# Shaping a nanobody against chemosensory protein B 38b

A loop methionine stands out at this site on chemosensory protein B 38b, from flies of the melanogaster group. In the starting nanobody, its flexible, nonpolar side chain is ringed by the framework and all three binding loops (CDRs).

Target sequence: MIRGLVILVLALANTWATDYNALIDDEGIYVKCSEAPAGTLGPRDVFNIDNMVMHMEPEGIYVSGNMTVKLNFLPSDRISARFSVMHYERGSWQPTMFNLHSPNFCEVMFDEDQYWFKYWFRYIRNKEEIREKCLKVKDTVLVYDEFLMVLHLENVNTSNLQGRYKAVITLEAFDEHNVRRPSSLCVEIRGDLERVT

Starting nanobody: EVQLVESGGGLVQPGGSLTLSCAASGFTFSKANLAWYRQAPGKKRELVAFIDTDGITFYMDSVKGRFTISRDNAKNSVYLQMNSLRAEDTAVYYCAAKPQSTLHVSWGQGTLVTVSS

Here is the predicted structure of the unmutated complex.
Amino acid sequence: MIRGLVILVLALANTWATDYNALIDDEGIYVKCSEAPAGTLGPRDVFNIDNMVMHMEPEGIYVSGNMTVKLNFLPSDRISARFSVMHYERGSWQPTMFNLHSPNFCEVMFDEDQYWFKYWFRYIRNKEEIREKCLKVKDTVLVYDEFLMVLHLENVNTSNLQGRYKAVITLEAFDEHNVRRPSSLCVEIRGDLERVT
Amino acid sequence: EVQLVESGGGLVQPGGSLTLSCAASGFTFSKANLAWYRQAPGKKRELVAFIDTDGITFYMDSVKGRFTISRDNAKNSVYLQMNSLRAEDTAVYYCAAKPQSTLHVSWGQGTLVTVSS
């Protein structure tokens, strides 16, 4: 979950004309969204991350450990995910076209063509258990062997991406009648993109 | 080769309306996010409106309620309906596409919209 937010920011990066470094804020990647509706959950309400280890290096973030699901949903519940990048400009957060909606996230969590897989879910050791349970079974442990999340954006072909950004990830659960459960998650990762000369 | 061709720009009076069109080719249109950006002289290119593959839309605050983005997957086209135009809407408007499977954004050549005050 939390690594998916950093990966989404980094996934802005491939095959463009100018290189950028992504600099993540010191609050890290376990931050509840600041502008969410009342009752919205933060990452620590949905996951126990006490056993996740993150170590920042110049080449990126080394991540390992265990992330445990804290909430319970029915097997028939549908998890909807939205991944958005916002740009801070003129005193407010502005949307970008980097917006992804997956209305049935559990069915595509391990789709090898998706950025969330390439940068986060790929590194789950117990993938078959998580494929079956998704994020729906309390006390399920997502086991991560150590891997490197690269914070370097290569070959960016737009005019200038330098600036302040946030990645916003929203998860919502719906029952089999499409009624939204009250347990909506919003996670926010803030940082900067700096041009590499 | 990916191509995005904008049309419909021109001169319009304040309070007027204009429809921009963008014809796309060279990629699976129905699986791409589509957007209109604009760039005024001396300013950064900024996102005006965005529409995803599910038809979910976003608008910058200054155009919300005045502009409408839409897509027609059968015609491989994206549109921007601009109503209640203001002098500050004067800019070159660009069509942009980002397929869901890639991070690469493809750009059109732009169409000029001038709102005289």

The methionine is target M97; numbering runs sequentially along each chain rather than by an antibody scheme. All structures and binding outcomes here are predictions, with no experimental measurements behind them. Each design edits the best nanobody so far, called the reference, and is compared with it.

## 1. L103Y

In CDR3, L103 rests against target Y115 and hydrogen-bonds to it through its own backbone. How does L103Y affect recognition of the target?

Predicted recognition suffers, and the edit is dropped. No reliable binding arrangement emerges, perhaps because the larger, more polar tyrosine fits poorly here.

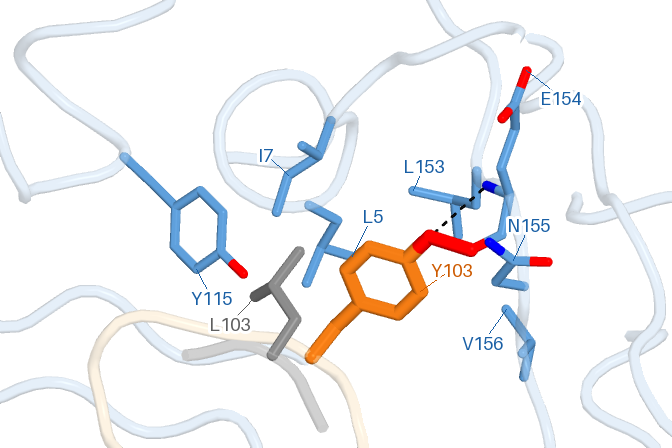
L103Y near target Y115, L153 and V156, with the old side chain gray, the new one orange and target residues blue. Each close-up shows one of several predicted models, with close polar atoms joined by dashes; the text follows the consensus of the predictions, so the two can differ.

## 2. A35F

The methyl group of CDR1 residue A35 touches target M97. Does A35F reduce binding?

Yes, predicted binding falls, so alanine stays. The nanobody cannot be placed with confidence, and a likely reason is that a phenyl ring takes space the methionine needs.

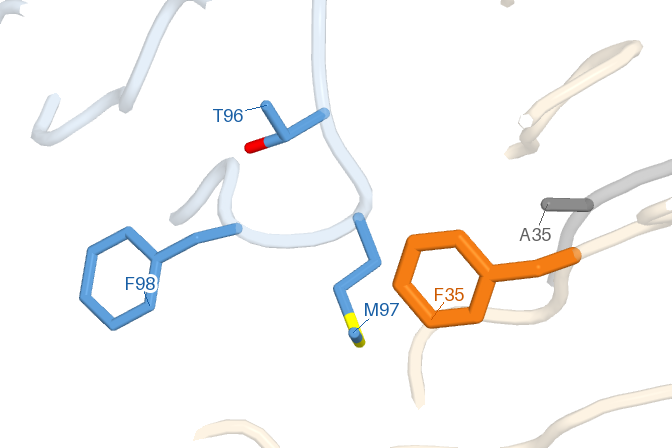
A35F beside target T96, M97 and F98.

## 3. V105F

V105, in CDR3, also lies against target M97. Does V105F weaken or strengthen binding?

It greatly strengthens predicted binding, and this design becomes the reference. F105 keeps the M97 contact, reaches target F98 and T158, and forms a backbone hydrogen bond to target N157. The ring probably fills nonpolar space that valine leaves open. Elsewhere, binder D54 gains a salt bridge to target R82 and binder W107 bonds to the N157 backbone, while binder Y37, L47 and F50 lose some packing.

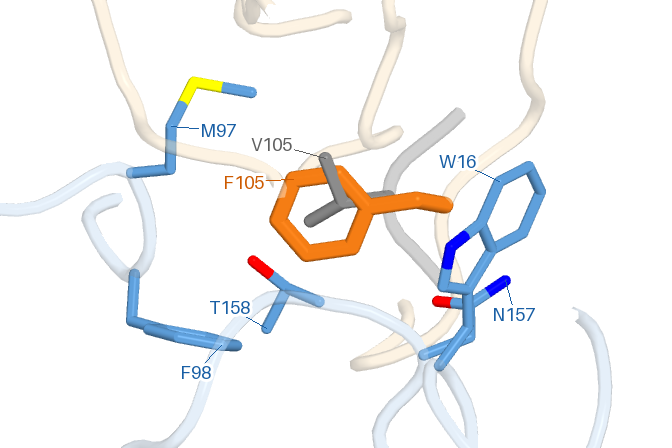
V105F among target M97, F98, N157 and T158.

## 4. T102R

In the new reference, CDR3 residue T102 only grazes target Y115. What does T102R do to recognition?

Predicted recognition looks essentially the same, and the edit is not kept. Arginine forms a salt bridge with target D113, but the cost of taking both charges out of water may cancel the benefit.

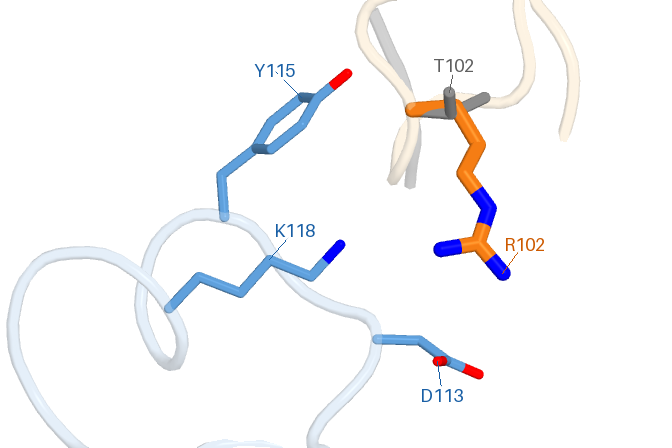
T102R with target D113, Y115 and K118.

## 5. N33Y, I56W and T102N

CDR1 residue N33 touches target M97 and hydrogen-bonds to the target backbone at M97 and N99. I56 in CDR2 and T102 in CDR3 merely brush target R82 and Y115, respectively. Do N33Y, I56W and T102N together reduce binding?

Yes, predicted binding drops sharply, and all three are discarded. There is no dependable pose to inspect. Losing the asparagine's hydrogen bonds is a plausible cause, but this design cannot separate the edits.

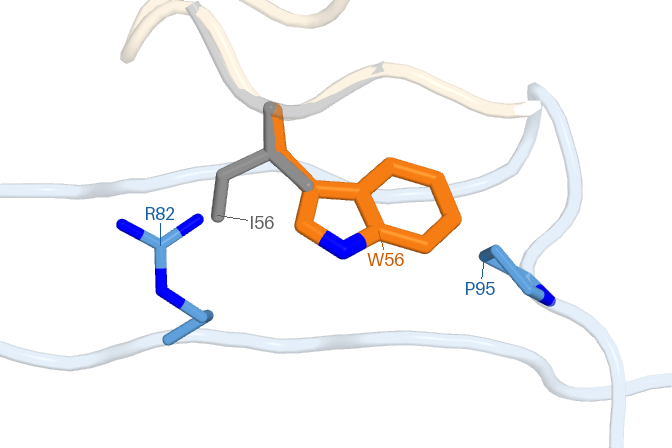
I56W near target R82 and P95, with the variant laid onto the earlier design's pose.

## 6. L103I

Binder L103 now nestles against target F98, Y115 and L153. Does L103I weaken or strengthen binding?

It strengthens modelled binding and joins the reference. Isoleucine keeps those contacts and the backbone bond to Y115, and also reaches target V156, while binder S101 settles against target D113. The two side chains are alike in size and chemistry, so the gain probably comes from shape.

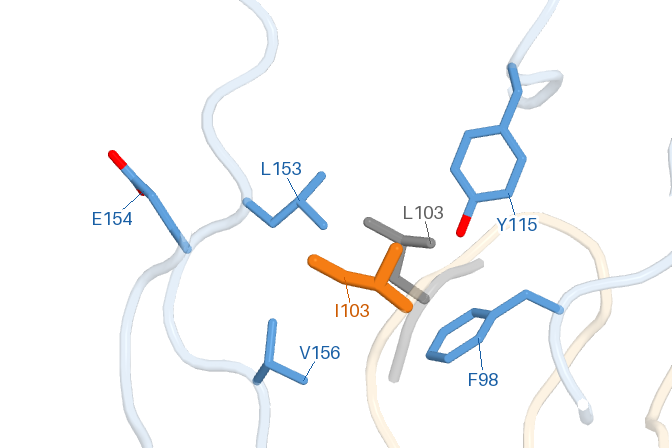
L103I among target F98, Y115, L153 and V156.

## 7. N33V

Binder N33 still bonds to the target backbone at M97 and N99. How does recognition respond to N33V?

Predicted recognition suffers badly, so asparagine stays. Valine touches M97, but its side chain cannot hydrogen-bond. CDR3 also loses bonds from Q100 to target N99 and from T102 and I103 to target Y115, suggesting that the amide helps align the wider interface.

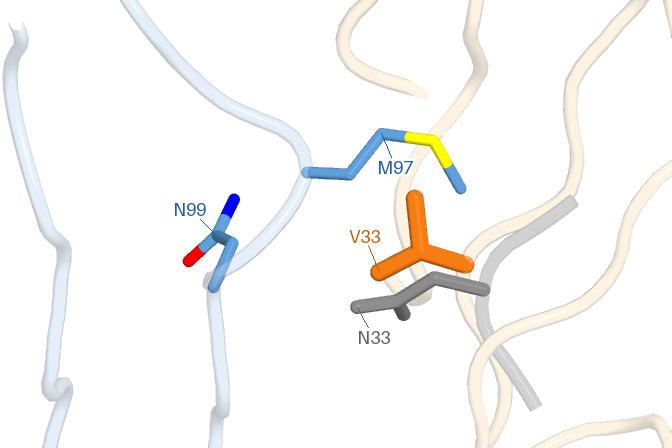
N33V beside target M97 and N99.

## 8. H104T

In CDR3, H104 hydrogen-bonds to the backbone of target E154 and N155 and leans on N155. Does H104T reduce binding?

Yes, computed binding declines, and the reference stands. Threonine only skims target N157, and binder T102 loses its backbone bond to target Y115. The shorter side chain probably cannot reach histidine's partners.

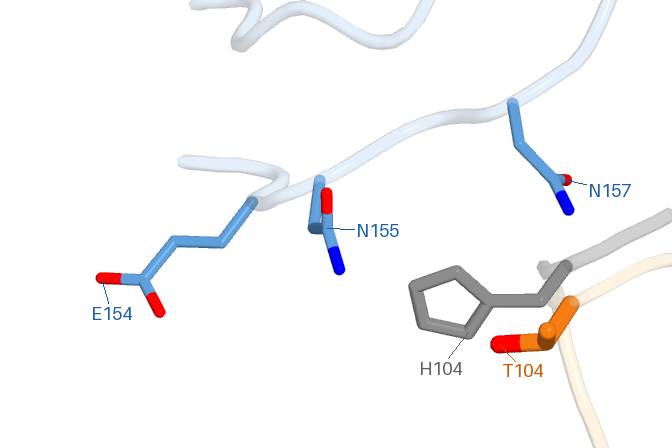
H104T near target E154, N155 and N157.

## 9. F58Y, H104N and F105L

CDR2 residue F58 sits on target P95, binder H104 bonds to target E154 and N155, and binder F105 covers target M97, F98 and T158. Do F58Y, H104N and F105L weaken or strengthen binding?

They weaken predicted binding and are set aside. Y58 still meets P95, and N104 bonds to the backbone of target N155 and N157. L105 keeps M97 but loses F98 and T158, and binder W107 lets go of N157 and T158. The lost packing may explain the decline, though no edit is isolated.

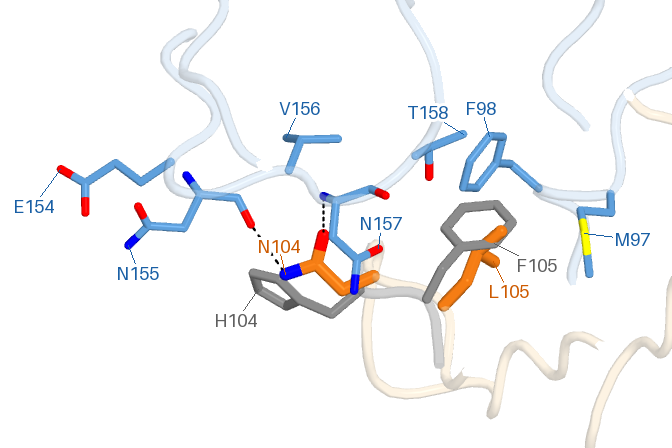
F105L and H104N with target M97, F98, N155, N157 and T158.

## 10. A96R

At the base of CDR3, A96 makes only faint contact with target M97. What is the effect of A96R on recognition?

Predicted recognition suffers severely, and the edit is rejected. No convincing complex forms in the model. A long, charged side chain is probably hard to accommodate so near the methionine.

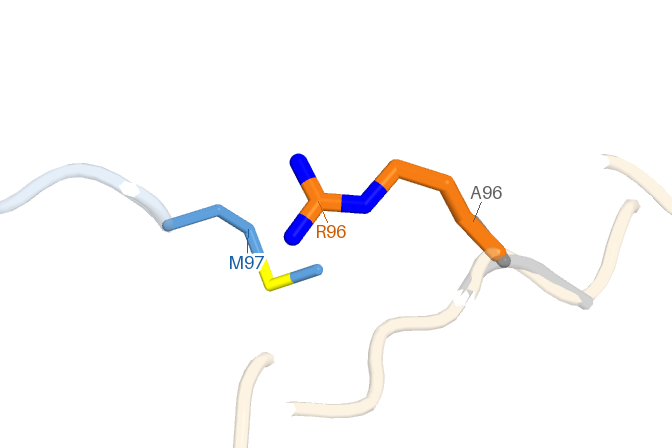
A96R near target M97, with the variant laid onto the earlier design's pose.

## 11. S101G

CDR3 residue S101 lies against target D113. Does S101G reduce binding?

No, predicted binding holds, but without a gain the reference is unchanged. Glycine lightly touches target L100, D113, Q114 and Y115. Binder N33 gains a hydrogen bond to target N99 while binder T102 loses its bond to Y115, changes that may offset each other.

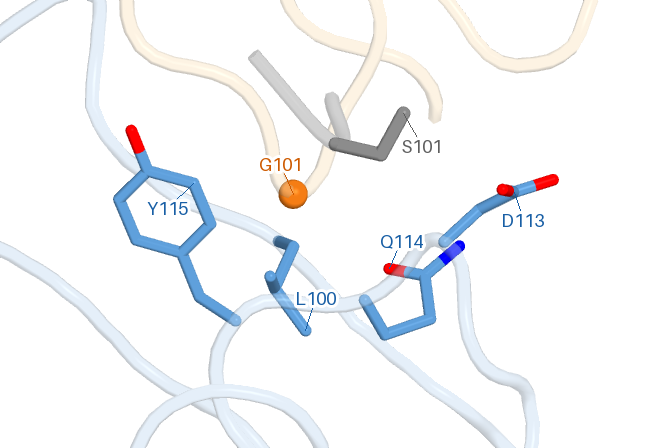
S101G among target L100, D113, Q114 and Y115.

## 12. N33Y

The amide of binder N33 holds the target backbone at M97 and N99. Does N33Y alone weaken or strengthen binding?

It greatly weakens predicted binding and is not kept. The pose is uncertain, but since valine also fares badly, the missing amide is a likelier explanation than bulk alone. This edit could be enough to account for design 5.

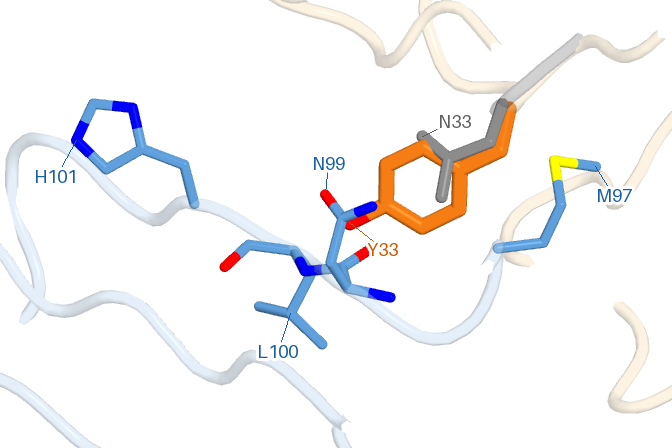
N33Y near target M97, N99, L100 and H101, with the variant laid onto the earlier design's pose.

## 13. K98F, S101N and F105V

In CDR3, K98 and F105 both press on target M97 and F98, and S101 meets target D113. How do K98F, S101N and F105V affect recognition?

Predicted recognition suffers greatly, and none is carried forward. The new contacts cannot be read reliably. Undoing the edit from design 3 is a likely cause, although the other edits may contribute.

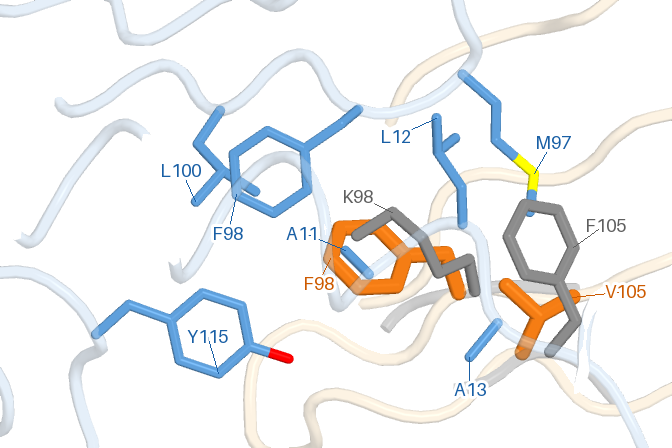
F105V and K98F with target M97, F98, L100 and Y115.

## 14. K98L and S101G

Binder K98 runs alongside target M97 and F98, while binder S101 touches target D113. Do K98L and S101G reduce binding?

No, they increase predicted binding, and both enter the reference. L98 keeps the lysine's contacts, G101 brushes target N99, L100 and Y115, and binder N33 gains a bond to N99. Because S101G alone is neutral, leucine probably drives the gain, perhaps by packing against nonpolar neighbours without bringing a charge.

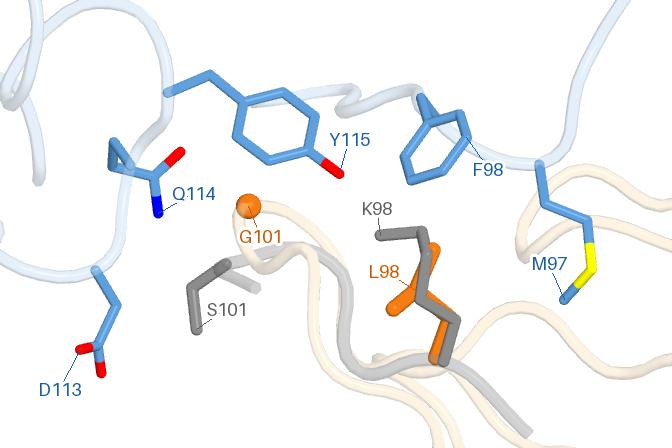
K98L and S101G with target M97, F98, D113 and Y115.

## 15. P99Q, T102R and H104N

Within CDR3, P99 has no lasting target contact, the T102 backbone bonds to target Y115, and H104 bonds to the backbone of target E154 and N155. Do P99Q, T102R and H104N weaken or strengthen binding?

They strengthen predicted binding, and all are kept. Q99 grazes Y115, R102 retains the backbone bond, and N104 bonds to the backbone of target N155 and N157. Target D113 gains a salt bridge from binder K31 and a hydrogen bond from binder Q100. These may outweigh losses such as the packing of binder I103 on target F98, but no single edit can take the credit.

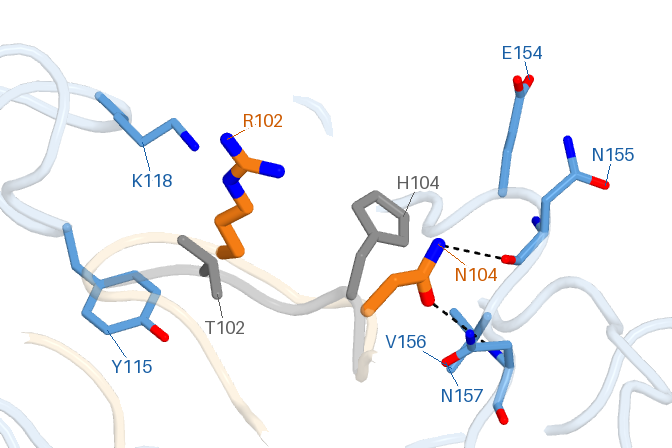
H104N and T102R with target Y115, K118, N155 and N157.

## 16. A35Y and F58Q

Binder A35 touches target M97, and binder F58 rests on target P95. What happens to recognition with A35Y and F58Q?

Predicted recognition suffers heavily, and both are dropped. No trustworthy pose results. Crowding at position 35 would agree with design 2, though losing the ring against proline may also matter.

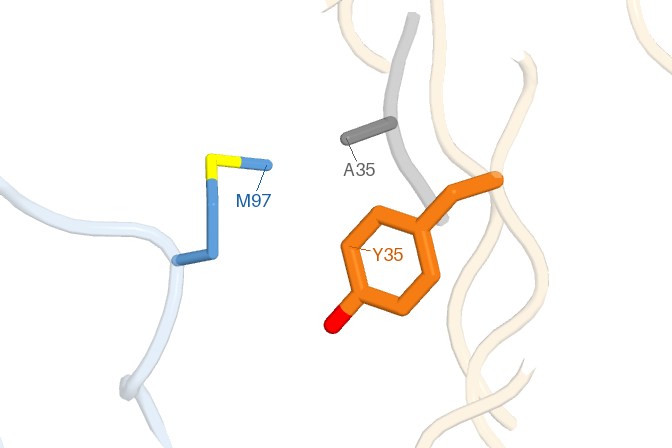
A35Y beside target M97.

## 17. A96V

Binder A96 lies just within reach of target M97. Does A96V reduce binding?

No, predicted binding holds, and the reference keeps alanine. Valine's contact with M97 is equally slight. The position seems to tolerate a small nonpolar group, though not arginine.

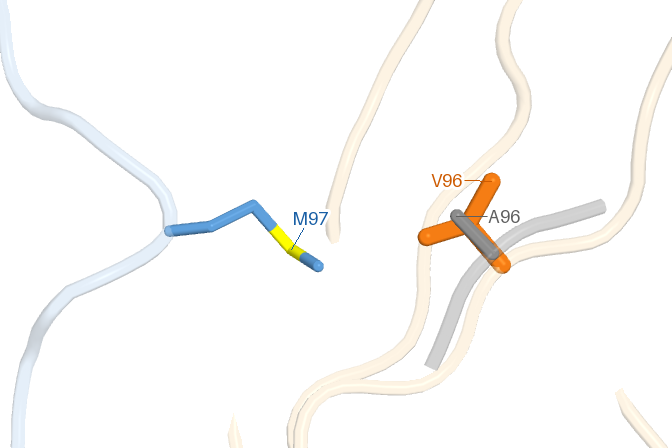
A96V beside target M97.

## What this target wants from a binder

Design 15 is the best overall, with far better predicted binding than the start. It carries K98L, P99Q, S101G, T102R, L103I, H104N and V105F, all in CDR3.

Final nanobody: EVQLVESGGGLVQPGGSLTLSCAASGFTFSKANLAWYRQAPGKKRELVAFIDTDGITFYMDSVKGRFTISRDNAKNSVYLQMNSLRAEDTAVYYCAALQQGRINFSWGQGTLVTVSS

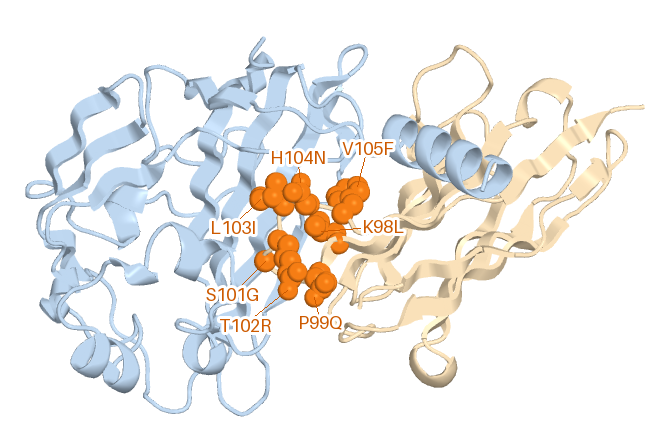
The final complex, with the target pale blue, the binder pale orange and side chains that differ from the start as orange spheres.

The predictions favor a close, nonpolar fit around target M97 and F98. On the binder, that means phenylalanine at 105, probably leucine at 98, and a small alanine at 35, with F50 and F58 covering nearby target P95. At binder position 103, isoleucine does better than leucine, and tyrosine worse.

Around this core, they favor side chains that reach the target backbone: asparagine at 33, and histidine or asparagine rather than threonine at 104. Binder K31, D54 and D61 pair with target D113, R82 and R90 in the final model, although no edit tests them directly.

The changes to avoid, by these predictions, are replacing the amide at 33 and crowding the methionine with a ring at 35 or an arginine at 96.